The target was dynein light chain from Chironomini: MAPQIDKGEIDKILTEKIEKILAEEKEFKNGKVKRWSDNIIRECLRELVKLQKPYKFIVTCIINQRCGNGLYQYVSCFSDPTKDIITTMHWKNDIIHCIVSVYALPVL

The starting antibody Fv, with heavy (H:) and light (L:) chains each numbered sequentially: VH: QVQLQQSGGGSVKPGGSLKLSCSASGFDLTSSSMSWVRQTPEKRLEWVASMNHKGNAIYPDTVKGRFTISRDTVKNIVYLQMSSLRSEDTAMYYCVRKRVSRAYWGQGTTVTVSS VL: DVLLTQTPLSLPVSLGEQASISCRSSQSIDESDGFTTLEWYLQKPGQSPKLLIYKIYLRASGVPDRFSGSGSGTDFTLKISRVEAEDLGIYYCFQEEDYRYTFGGGTKLEIK

Predicted complex (target, then binder):
């Protein structure tokens, strides 16, 4: 019974890194979105690699201005749920919606 | 550091008015929503007002038309103006700032409405 | 409008015992929205309420790991694996939708 990465541990990493980059932003600026997303993805990957588990990681980041319209992301995968970890963090403040997903797939 | 310092409150007769204050530090009201929540003597928590970062306010039906949330963005103070007070408005009133993984509550201000 | 129903209203417990508190929502929380979620607050005597659990199962900063949250749909649970004296107080479940707050009725955790 090999130890897997704890999904809750991933979810905490995601929350912490999103908040580090976005929590104190006072206005939405299109010109900052690439930098925000790059920083979030990089910081999340850095922490995921530190777990030193034999996984491949895919991190996606969606950043949208909160303006009253809905934003939804749905995922469907052909995967092994006993081994693969797929988790999505939905984060918002008053001006920004941010959705970050992590796909953690074991390397045998 | 985010801090919420409350003032105001006291005793008033039914039909009276009172204005509560919540001084915010560590963030700007123009970038955050603020809410007021009251705790009845029976220890129930009831939401009574919210204001988003743009200054738009919403209220539950129980206080709509009697309570008004407002703010001074220069002094960074949020207010709750309470009018036409009833005995059932007797409670400890809290100002609240919520984020995803964090919530900040003021220390509370007691309002007593009795004849 | 969402209604949150907590049980029990009073929970007497011995120190070191496990405690379990239930919160039932009148509407399913979650899966189509992704942003609507459930939280738990603890109000210790003489203090303001403090966030304990957010997003159903994530512990807020400084919250010991003896606290765990679980649940989905309409049924949610807070468990305390070994109750300590500092855990005494009133527990509330909570949900927010577009700045509208809904609280459960509260559960008072007290010593037998």
């Amino acid at each position: 019974m090999a130890p897997q990465i704890d999904k809750g541990e991933i979810d905490k990493i995601l929350t912490e890194k999103i908040e580090k980059i976005l929590a104190e932003e006072k206005e939405f600026k299109n010109g900052k979105v690439k930098r925000w997303s790059d920083n979030i993805i990089r910081e999340c990957l850095r922490e995921l690699v530190k777990l030193q588990k034999p996984y491949k990681f895919i991190v996606t980041c969606i950043i949208n201005q909160r303006c009253g319209n809905g934003l939804y992301q749905y995922v469907s995968c052909f995967s092994d749920p006993t081994k693969d970890i797929i988790t999505t963090m939905h984060w918002k403040n008053d001006i920004i919606h941010c959705i970050v997903s992590v796909y953690a797939l074991p390397v045998l | 550091q985010v801090q919420l310092q409350q003032s105001g409150g006291g005793s008033v007769k039914p039909g009276g008015s009172l204005k509560l204050s919540c001084s915010a530090s560590g963030f700007d009201l123009t970038s955050s929503s603020m809410s007021w929540v009251r705790q009845t003597p029976e220890k129930r928590l009831e939401w009574v007002a919210s204001m988003n970062h743009k200054g738009n306010a919403i209220y539950p039906d129980t206080v709509k038309g009697r309570f008004t949330i407002s703010r001074d963005t220069v002094k960074n103070i949020v207010y709750l103006q309470m009018s036409s007070l009833r005995s059932e408005d007797t409670a400890m009133y809290y100002c609240v700032r919520k984020r995803v993984s964090r919530a900040y509550w003021g220390q509370g201000t007691t309002v007593t409405v009795s004849s | 409008d969402v209604l949150l129903t907590q049980t029990p209203l009073s929970l007497p417990v011995s120190l070191g015992e496990q405690a379990s508190i239930s919160c039932r929502s009148s509407q399913s929380i979650d899966e189509s929205d992704g942003f609507t979620t459930l939280e738990w607050y603890l109000q210790k005597p003489g203090q303001s309420p403090k966030l304990l659990i957010y997003k159903i199962y994530l512990r807020a900063s400084g919250v010991p790991d003896r606290f765990s949250g679980s649940g989905s749909g309409t049924d949610f649970t807070l468990k305390i694996s070994r109750v300590e004296a500092e855990d005494l107080g009133i527990y509330y479940c909570f949900q927010e939708e577009d700045y509208r707050y809904t609280f459960g009725g509260g559960t008072k955790l007290e010593i037998k």

All structures and binding outcomes here were computed by a predictive model, not measured.

The first candidate was H:S31->W/H:S33->Y, in CDR-H1. H:S31 had rested against the target's K26 (target residues carry no prefix), and H:S33 had hydrogen-bonded to D94. It ranked far worse than the starting design, the initial template. The model found no reliable placement, perhaps because two aromatic rings were too much where serines had fitted.

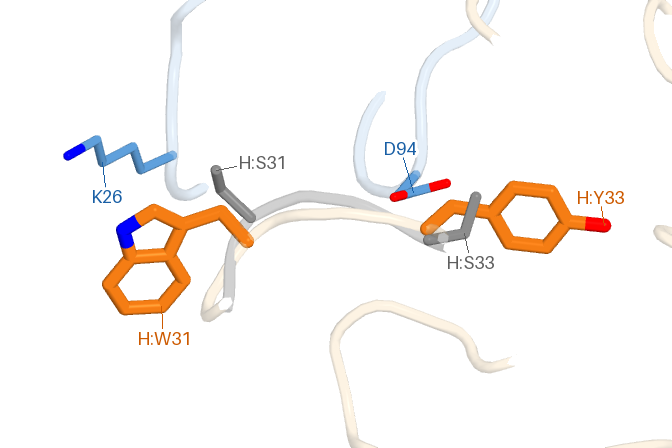
H:S31->W/H:S33->Y overlaid on the earlier pose near K26 and D94, with old side chains gray, new ones orange and target residues blue. Throughout, dashed lines are the polar contacts of just the one model drawn; a bond that most other predictions lack is treated as absent in the text.

L:Y57->N replaced a CDR-L2 tyrosine that hydrogen-bonded to K7 and D11 and lay against D11, on a target helix. Computed binding went down sharply, and the pose became uncertain. Asparagine can form hydrogen bonds too, but probably lacked the reach.

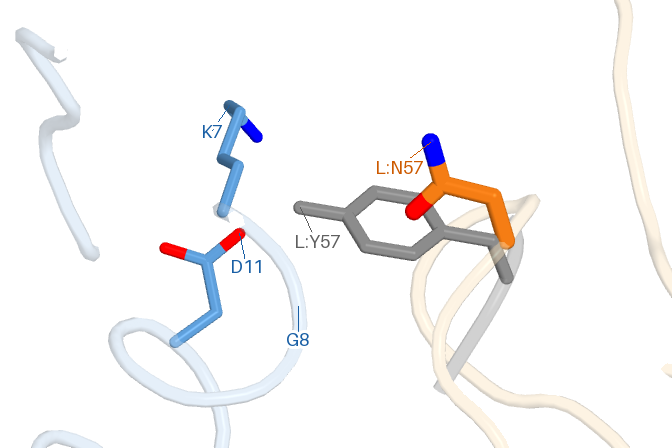
L:Y57->N beside K7, G8 and D11.

H:S33->Y/H:R102->K changed the serine bonded to D94 and a CDR-H3 arginine with no lasting target contact. This candidate came out ahead in the prediction and became the template. H:Y33 made no stable contact and H:K102 only grazed E19, so the new side chains did not explain the gain directly. Nearby, however, H:S31 gained a hydrogen bond to E24 and H:H53 a backbone hydrogen bond to D94, while L:F35 left W91. The loops may have settled differently, and tryptophan now looked the likelier problem in the first candidate.

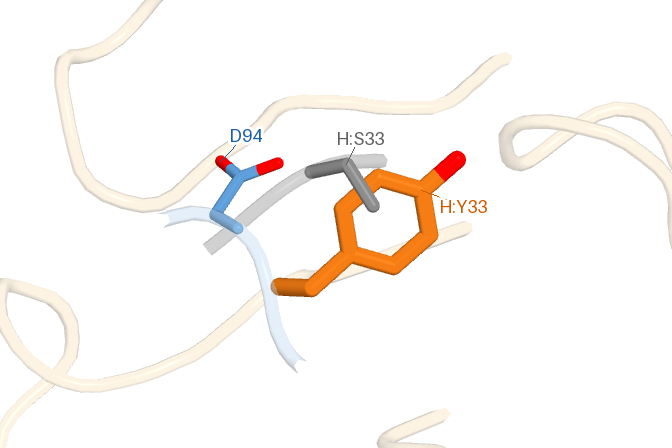
H:S33->Y beside D94.

H:S31->R altered the serine that now bonded to E24 and touched both E24 and K26. It ranked worse. Arginine still touched E24 but put positive charge near K26, and H:D28 lost its salt bridge to that lysine. Repulsion plausibly outweighed any attraction to E24.

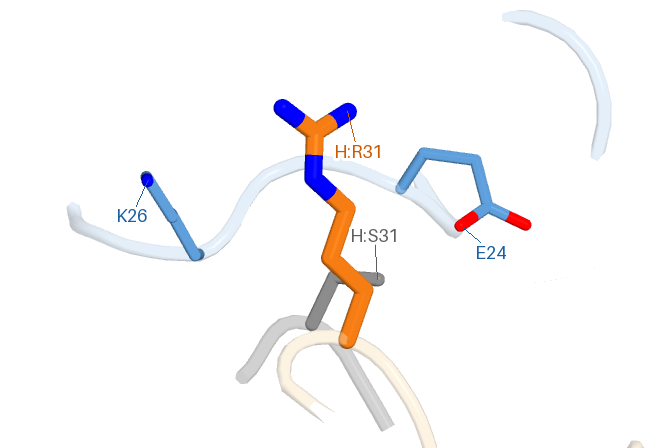
H:S31->R beside E24 and K26.

Next came H:Y33->S/H:V100->T/H:K102->P. The tyrosine had no stable contact and the lysine skimmed E19, whereas the CDR-H3 valine sat against T15 and W91 and made a backbone hydrogen bond to E19. The combination was computed to be strongly unfavorable, with no dependable pose. Proline may have distorted the loop, or threonine may have been too polar beside W91.

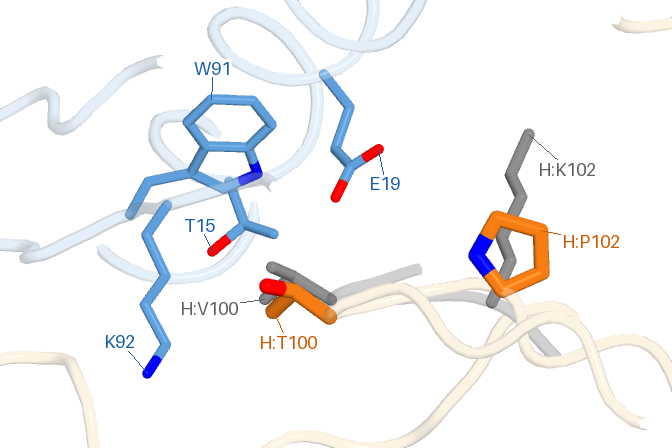
H:V100->T/H:K102->P among T15, E19, W91 and K92.

H:S31->E tried the opposite charge at the serine between E24 and K26. It was inferior by the score. Glutamate touched K26 but brought negative charge close to E24. With an acid on one side and a base on the other, this site seemed to penalize either charge.

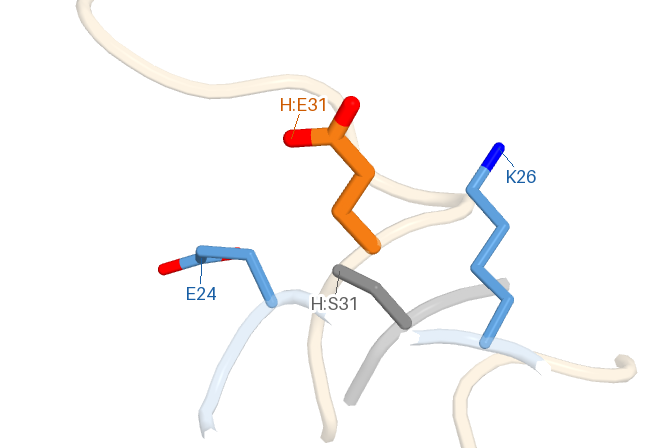
H:S31->E beside E24 and K26.

L:Y57->S shortened the tyrosine that bonded to K7 and D11. The candidate came out far behind in the prediction and could not be placed reliably. Serine kept a hydroxyl but, like asparagine, was short, suggesting that the ring was needed to carry the polar group to the helix.

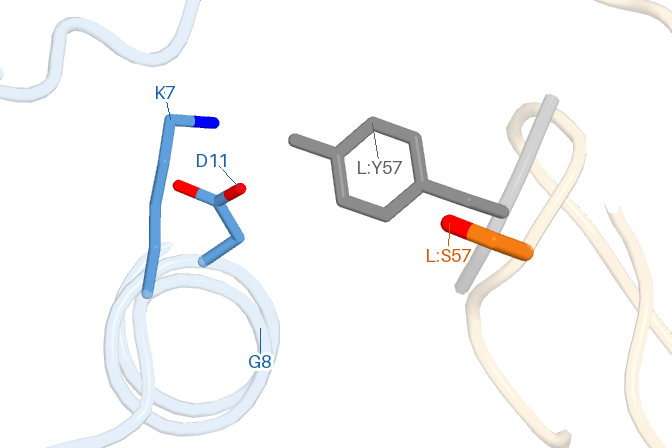
L:Y57->S beside K7, G8 and D11.

In H:R99->F/H:S101->D/L:D33->A, the arginine had lain along E19 and A23 and formed a salt bridge with E24. The serine had hydrogen-bonded to E19, and the CDR-L1 aspartate had made a backbone hydrogen bond to H90. Computed binding fell steeply, leaving no trustworthy pose. An aspartate facing E19 was a plausible cause, though no replacement was tested alone.

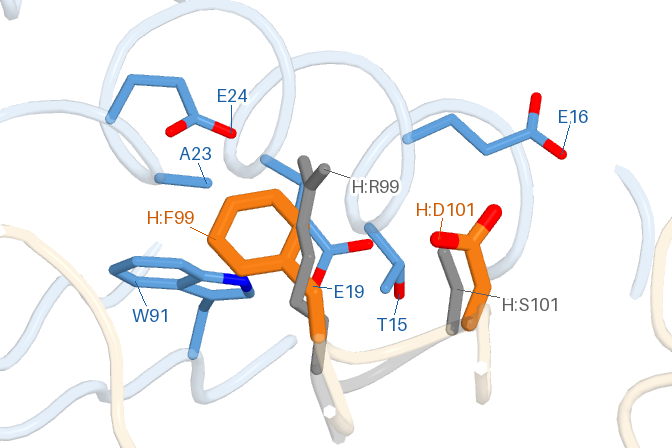
H:R99->F/H:S101->D overlaid on the earlier pose near T15, E16, E19, A23, E24 and W91.

H:S31->L/L:S32->Q/L:D33->V changed the serine bonded to E24, a serine that brushed H90, and the aspartate bonded to H90. It ranked worse. Leucine touched E24 and K26 without a hydrogen bond, glutamine still only brushed H90, and valine exchanged the H90 bond for contact with Y72. H:D28 also lost some contact with K26. The missing hydrogen bonds may have cost more than the new packing returned.

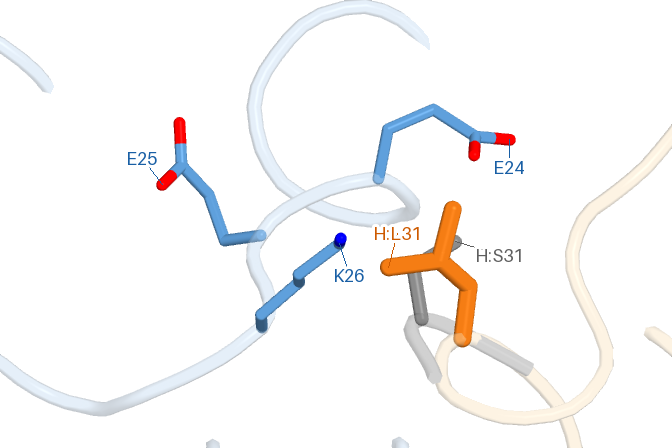
H:S31->L beside E24, E25 and K26.

H:T30->V/H:N52->H involved a threonine at the edge of K26 and a CDR-H2 asparagine resting on D94. The pair was computed to be highly unfavorable, and no convincing complex emerged. The larger histidine may have crowded the D94 loop, but the valine could not be ruled out.

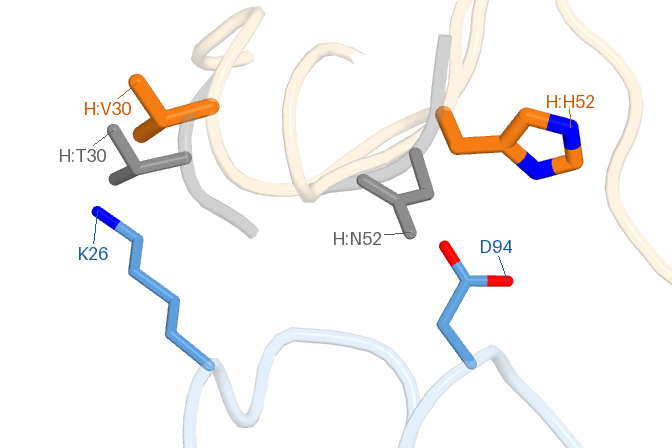
H:T30->V/H:N52->H near K26 and D94.

H:T30->N/L:F35->I/L:K55->V revisited that threonine along with two residues facing a target strand. L:F35 had leaned on K92 and H97, while L:K55 lay against M89 and hydrogen-bonded to the H90 backbone. The candidate came out behind in the prediction. Asparagine remained marginal, isoleucine touched H90 and K92, and valine lost steady contact altogether. Losing lysine's long reach to the strand was a likely contributor.

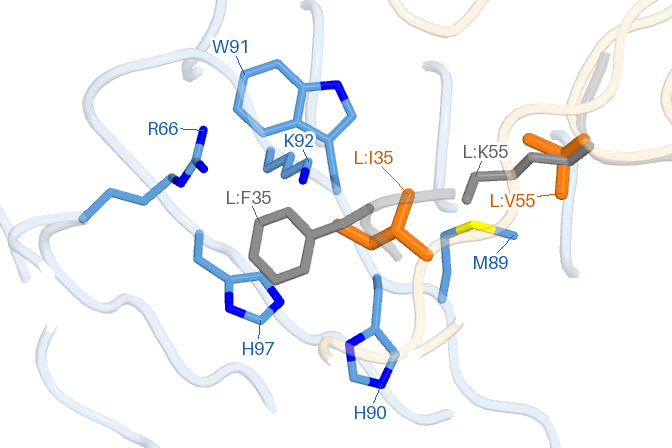
L:F35->I/L:K55->V near R66, M89, H90, W91, K92 and H97.

H:R99->L replaced only the arginine that touched E19 and A23 and paired with E24. Computed binding went up, and this became the template. Leucine kept the contacts with E19 and A23 without the salt bridge, while L:D33 traded its H90 bond for contact with Y72. A compact nonpolar side chain may have suited this helix surface better, since an exposed salt bridge often barely repays the cost of shedding water.

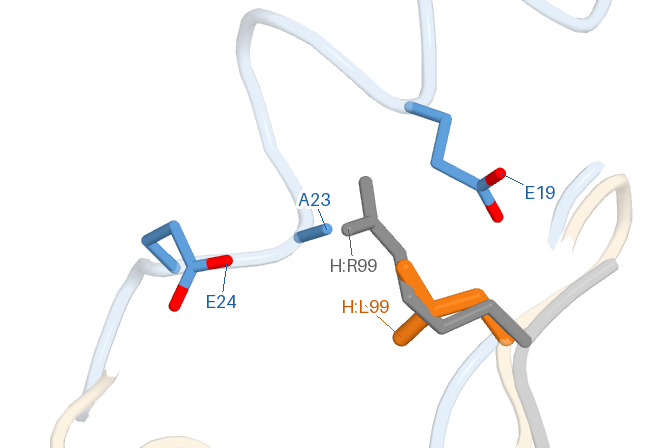
H:R99->L beside E19, A23 and E24.

H:L99->R/H:K102->G changed the leucine on E19 and A23 and the lysine grazing E19. It was inferior by the score. Arginine regained the E24 salt bridge but not the helix packing, and glycine made no lasting contact. This agreed with a preference for leucine, although glycine may also have loosened the loop.

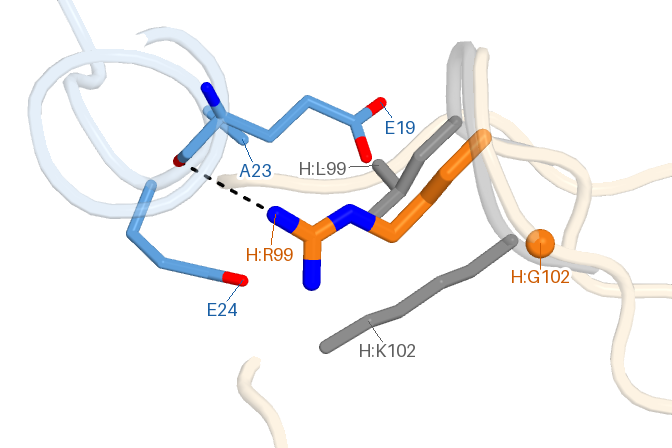
H:L99->R/H:K102->G near E19, A23 and E24.

In H:Y33->A/H:V100->F/L:D33->N, the tyrosine had by now settled against D94, the valine touched T15 and W91 and bonded to E19, and the aspartate touched Y72. The candidate ranked much worse. Alanine made a backbone hydrogen bond to D94, and asparagine stayed on Y72. Phenylalanine spread across T15, M89, H90 and W91, but the E19 bond disappeared, as did packing by H:D28 and H:S31. The ring may have pushed the heavy chain out of position despite touching more of the target.

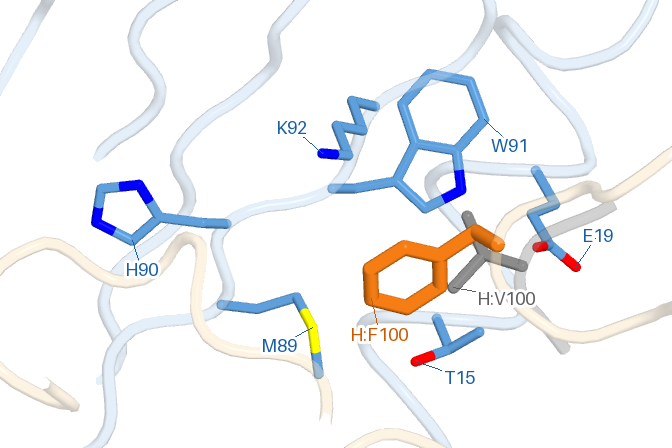
H:V100->F among T15, E19, M89, H90, W91 and K92.

H:H53->N/H:L99->R/H:K102->R replaced a CDR-H2 histidine that bonded to D94 and touched D94 and I95, together with the leucine on the helix and the lysine near E19. It came out far behind in the prediction. Asparagine kept the backbone bond and packing at D94 but lost the side-chain bond and I95. H:R99 again exchanged packing for the salt bridge, and H:R102 found no steady partner. The looser hold on the D94 loop probably added to the cost of giving up leucine.

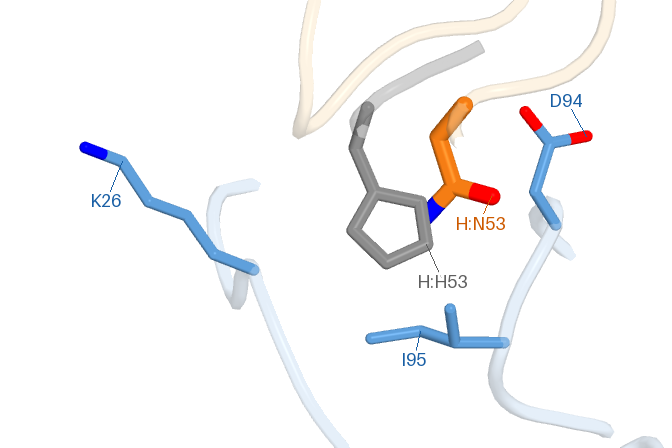
H:H53->N near K26, D94 and I95.

H:Y33->T/H:S101->T/L:D33->N changed the tyrosine on D94, the serine bonded to E19 and the aspartate on Y72. It was superior by the score and became the template. H:T33 only skimmed D94. H:T101 kept serine's hydrogen bonds and added packing against T15, E16 and E19, while L:N33 held Y72 and regained the backbone bond to H90. Threonine's extra methyl plausibly filled space along the helix, but the credit could not be divided among the replacements.

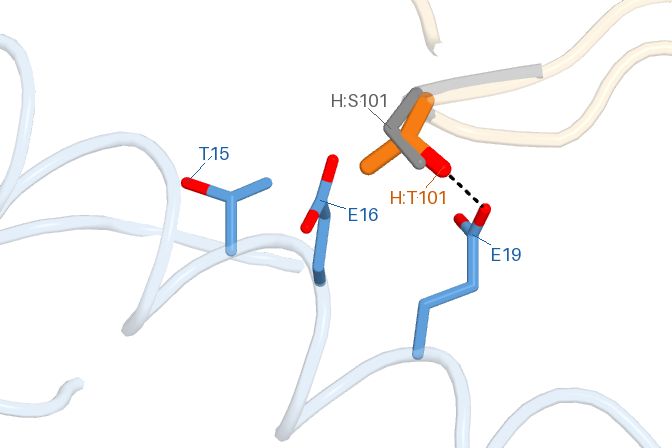
H:S101->T beside T15, E16 and E19.

L:L58->F enlarged a CDR-L2 leucine lying on D11 and K12. Computed binding went down. The ring also reached G8, L:Y54 gained a hydrogen bond to E16, and L:K55 touched T15, but L:Y57 lost its hold on D11. The added bulk apparently displaced a more valuable neighbor.

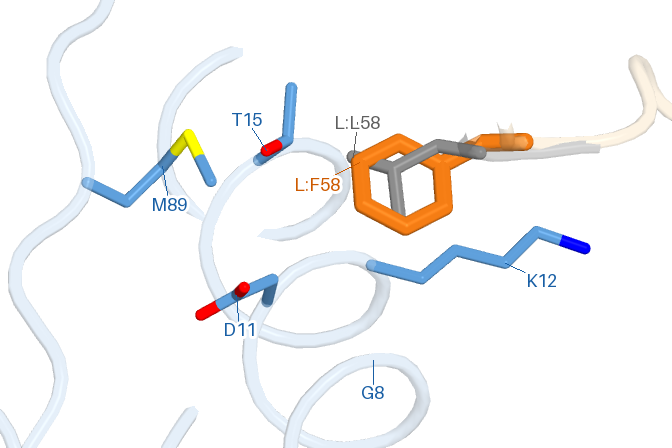
L:L58->F near G8, D11, K12, T15 and M89.

H:S31->W/L:L58->D changed the serine between E24 and K26 and the leucine on D11 and K12. This was computed to be very unfavorable. Tryptophan touched only K26, and aspartate put negative charge beside D11. L:Y57 again lost D11 and H:N52 left D94, although L:Y99 gained a hydrogen bond there. Charge repulsion and the lost E24 bond probably both contributed.

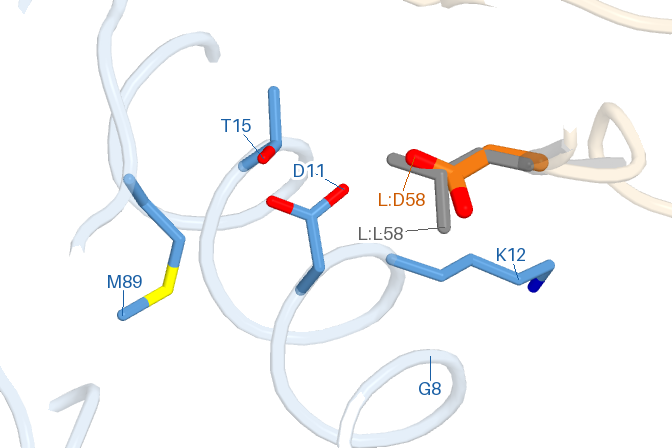
L:L58->D near G8, D11, K12, T15 and M89.

The best design carried H:S33->T/H:R99->L/H:S101->T/H:R102->K/L:D33->N. It ranked far better than the start and had a confidently predicted interface.

Its sequence was: VH: QVQLQQSGGGSVKPGGSLKLSCSASGFDLTSSTMSWVRQTPEKRLEWVASMNHKGNAIYPDTVKGRFTISRDTVKNIVYLQMSSLRSEDTAMYYCVRKLVTKAYWGQGTTVTVSS VL: DVLLTQTPLSLPVSLGEQASISCRSSQSIDESNGFTTLEWYLQKPGQSPKLLIYKIYLRASGVPDRFSGSGSGTDFTLKISRVEAEDLGIYYCFQEEDYRYTFGGGTKLEIK

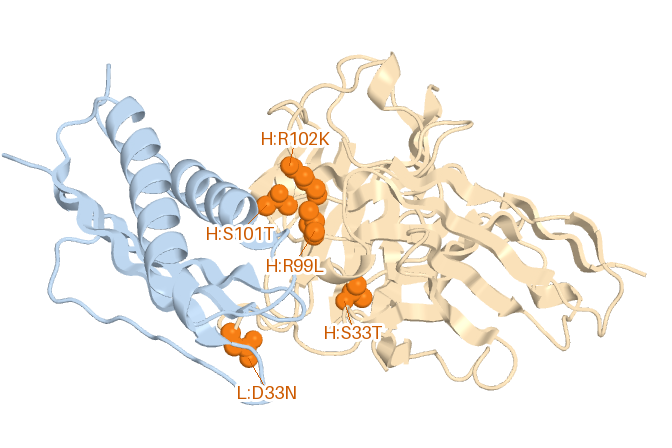
The final complex, with the target pale blue, the binder pale orange and side chains that differ from the start as orange spheres.

What, then, did this target want? Along its helix, the predictions favored tyrosine at L:57 to reach K7 and D11, with leucine at L:58 lying on D11 and K12. They favored compact side chains in CDR-H3: leucine at H:99 against E19 and A23, valine at H:100 against T15 and W91, and threonine at H:101 to combine packing with hydrogen bonds to E19. Evidence for those last two came only from combined replacements.

At the loops, the predictions favored a small, neutral hydrogen-bonding residue at H:31, flanked by salt bridges from H:D28 to K26 and H:R97 to E24. The best design also held the D94 loop with H:N52 and H:H53, the strand from M89 to K92 with L:S32, L:N33, L:F35 and L:K55, and R66 with L:D98, though none of these was tested alone.

The predictions argued against shortening L:Y57, putting either charge at H:31, placing an acid beside D11, and adding aromatic bulk at H:31, H:100 or L:58. Extra contacts tended not to help when they came at the expense of neighboring hydrogen bonds.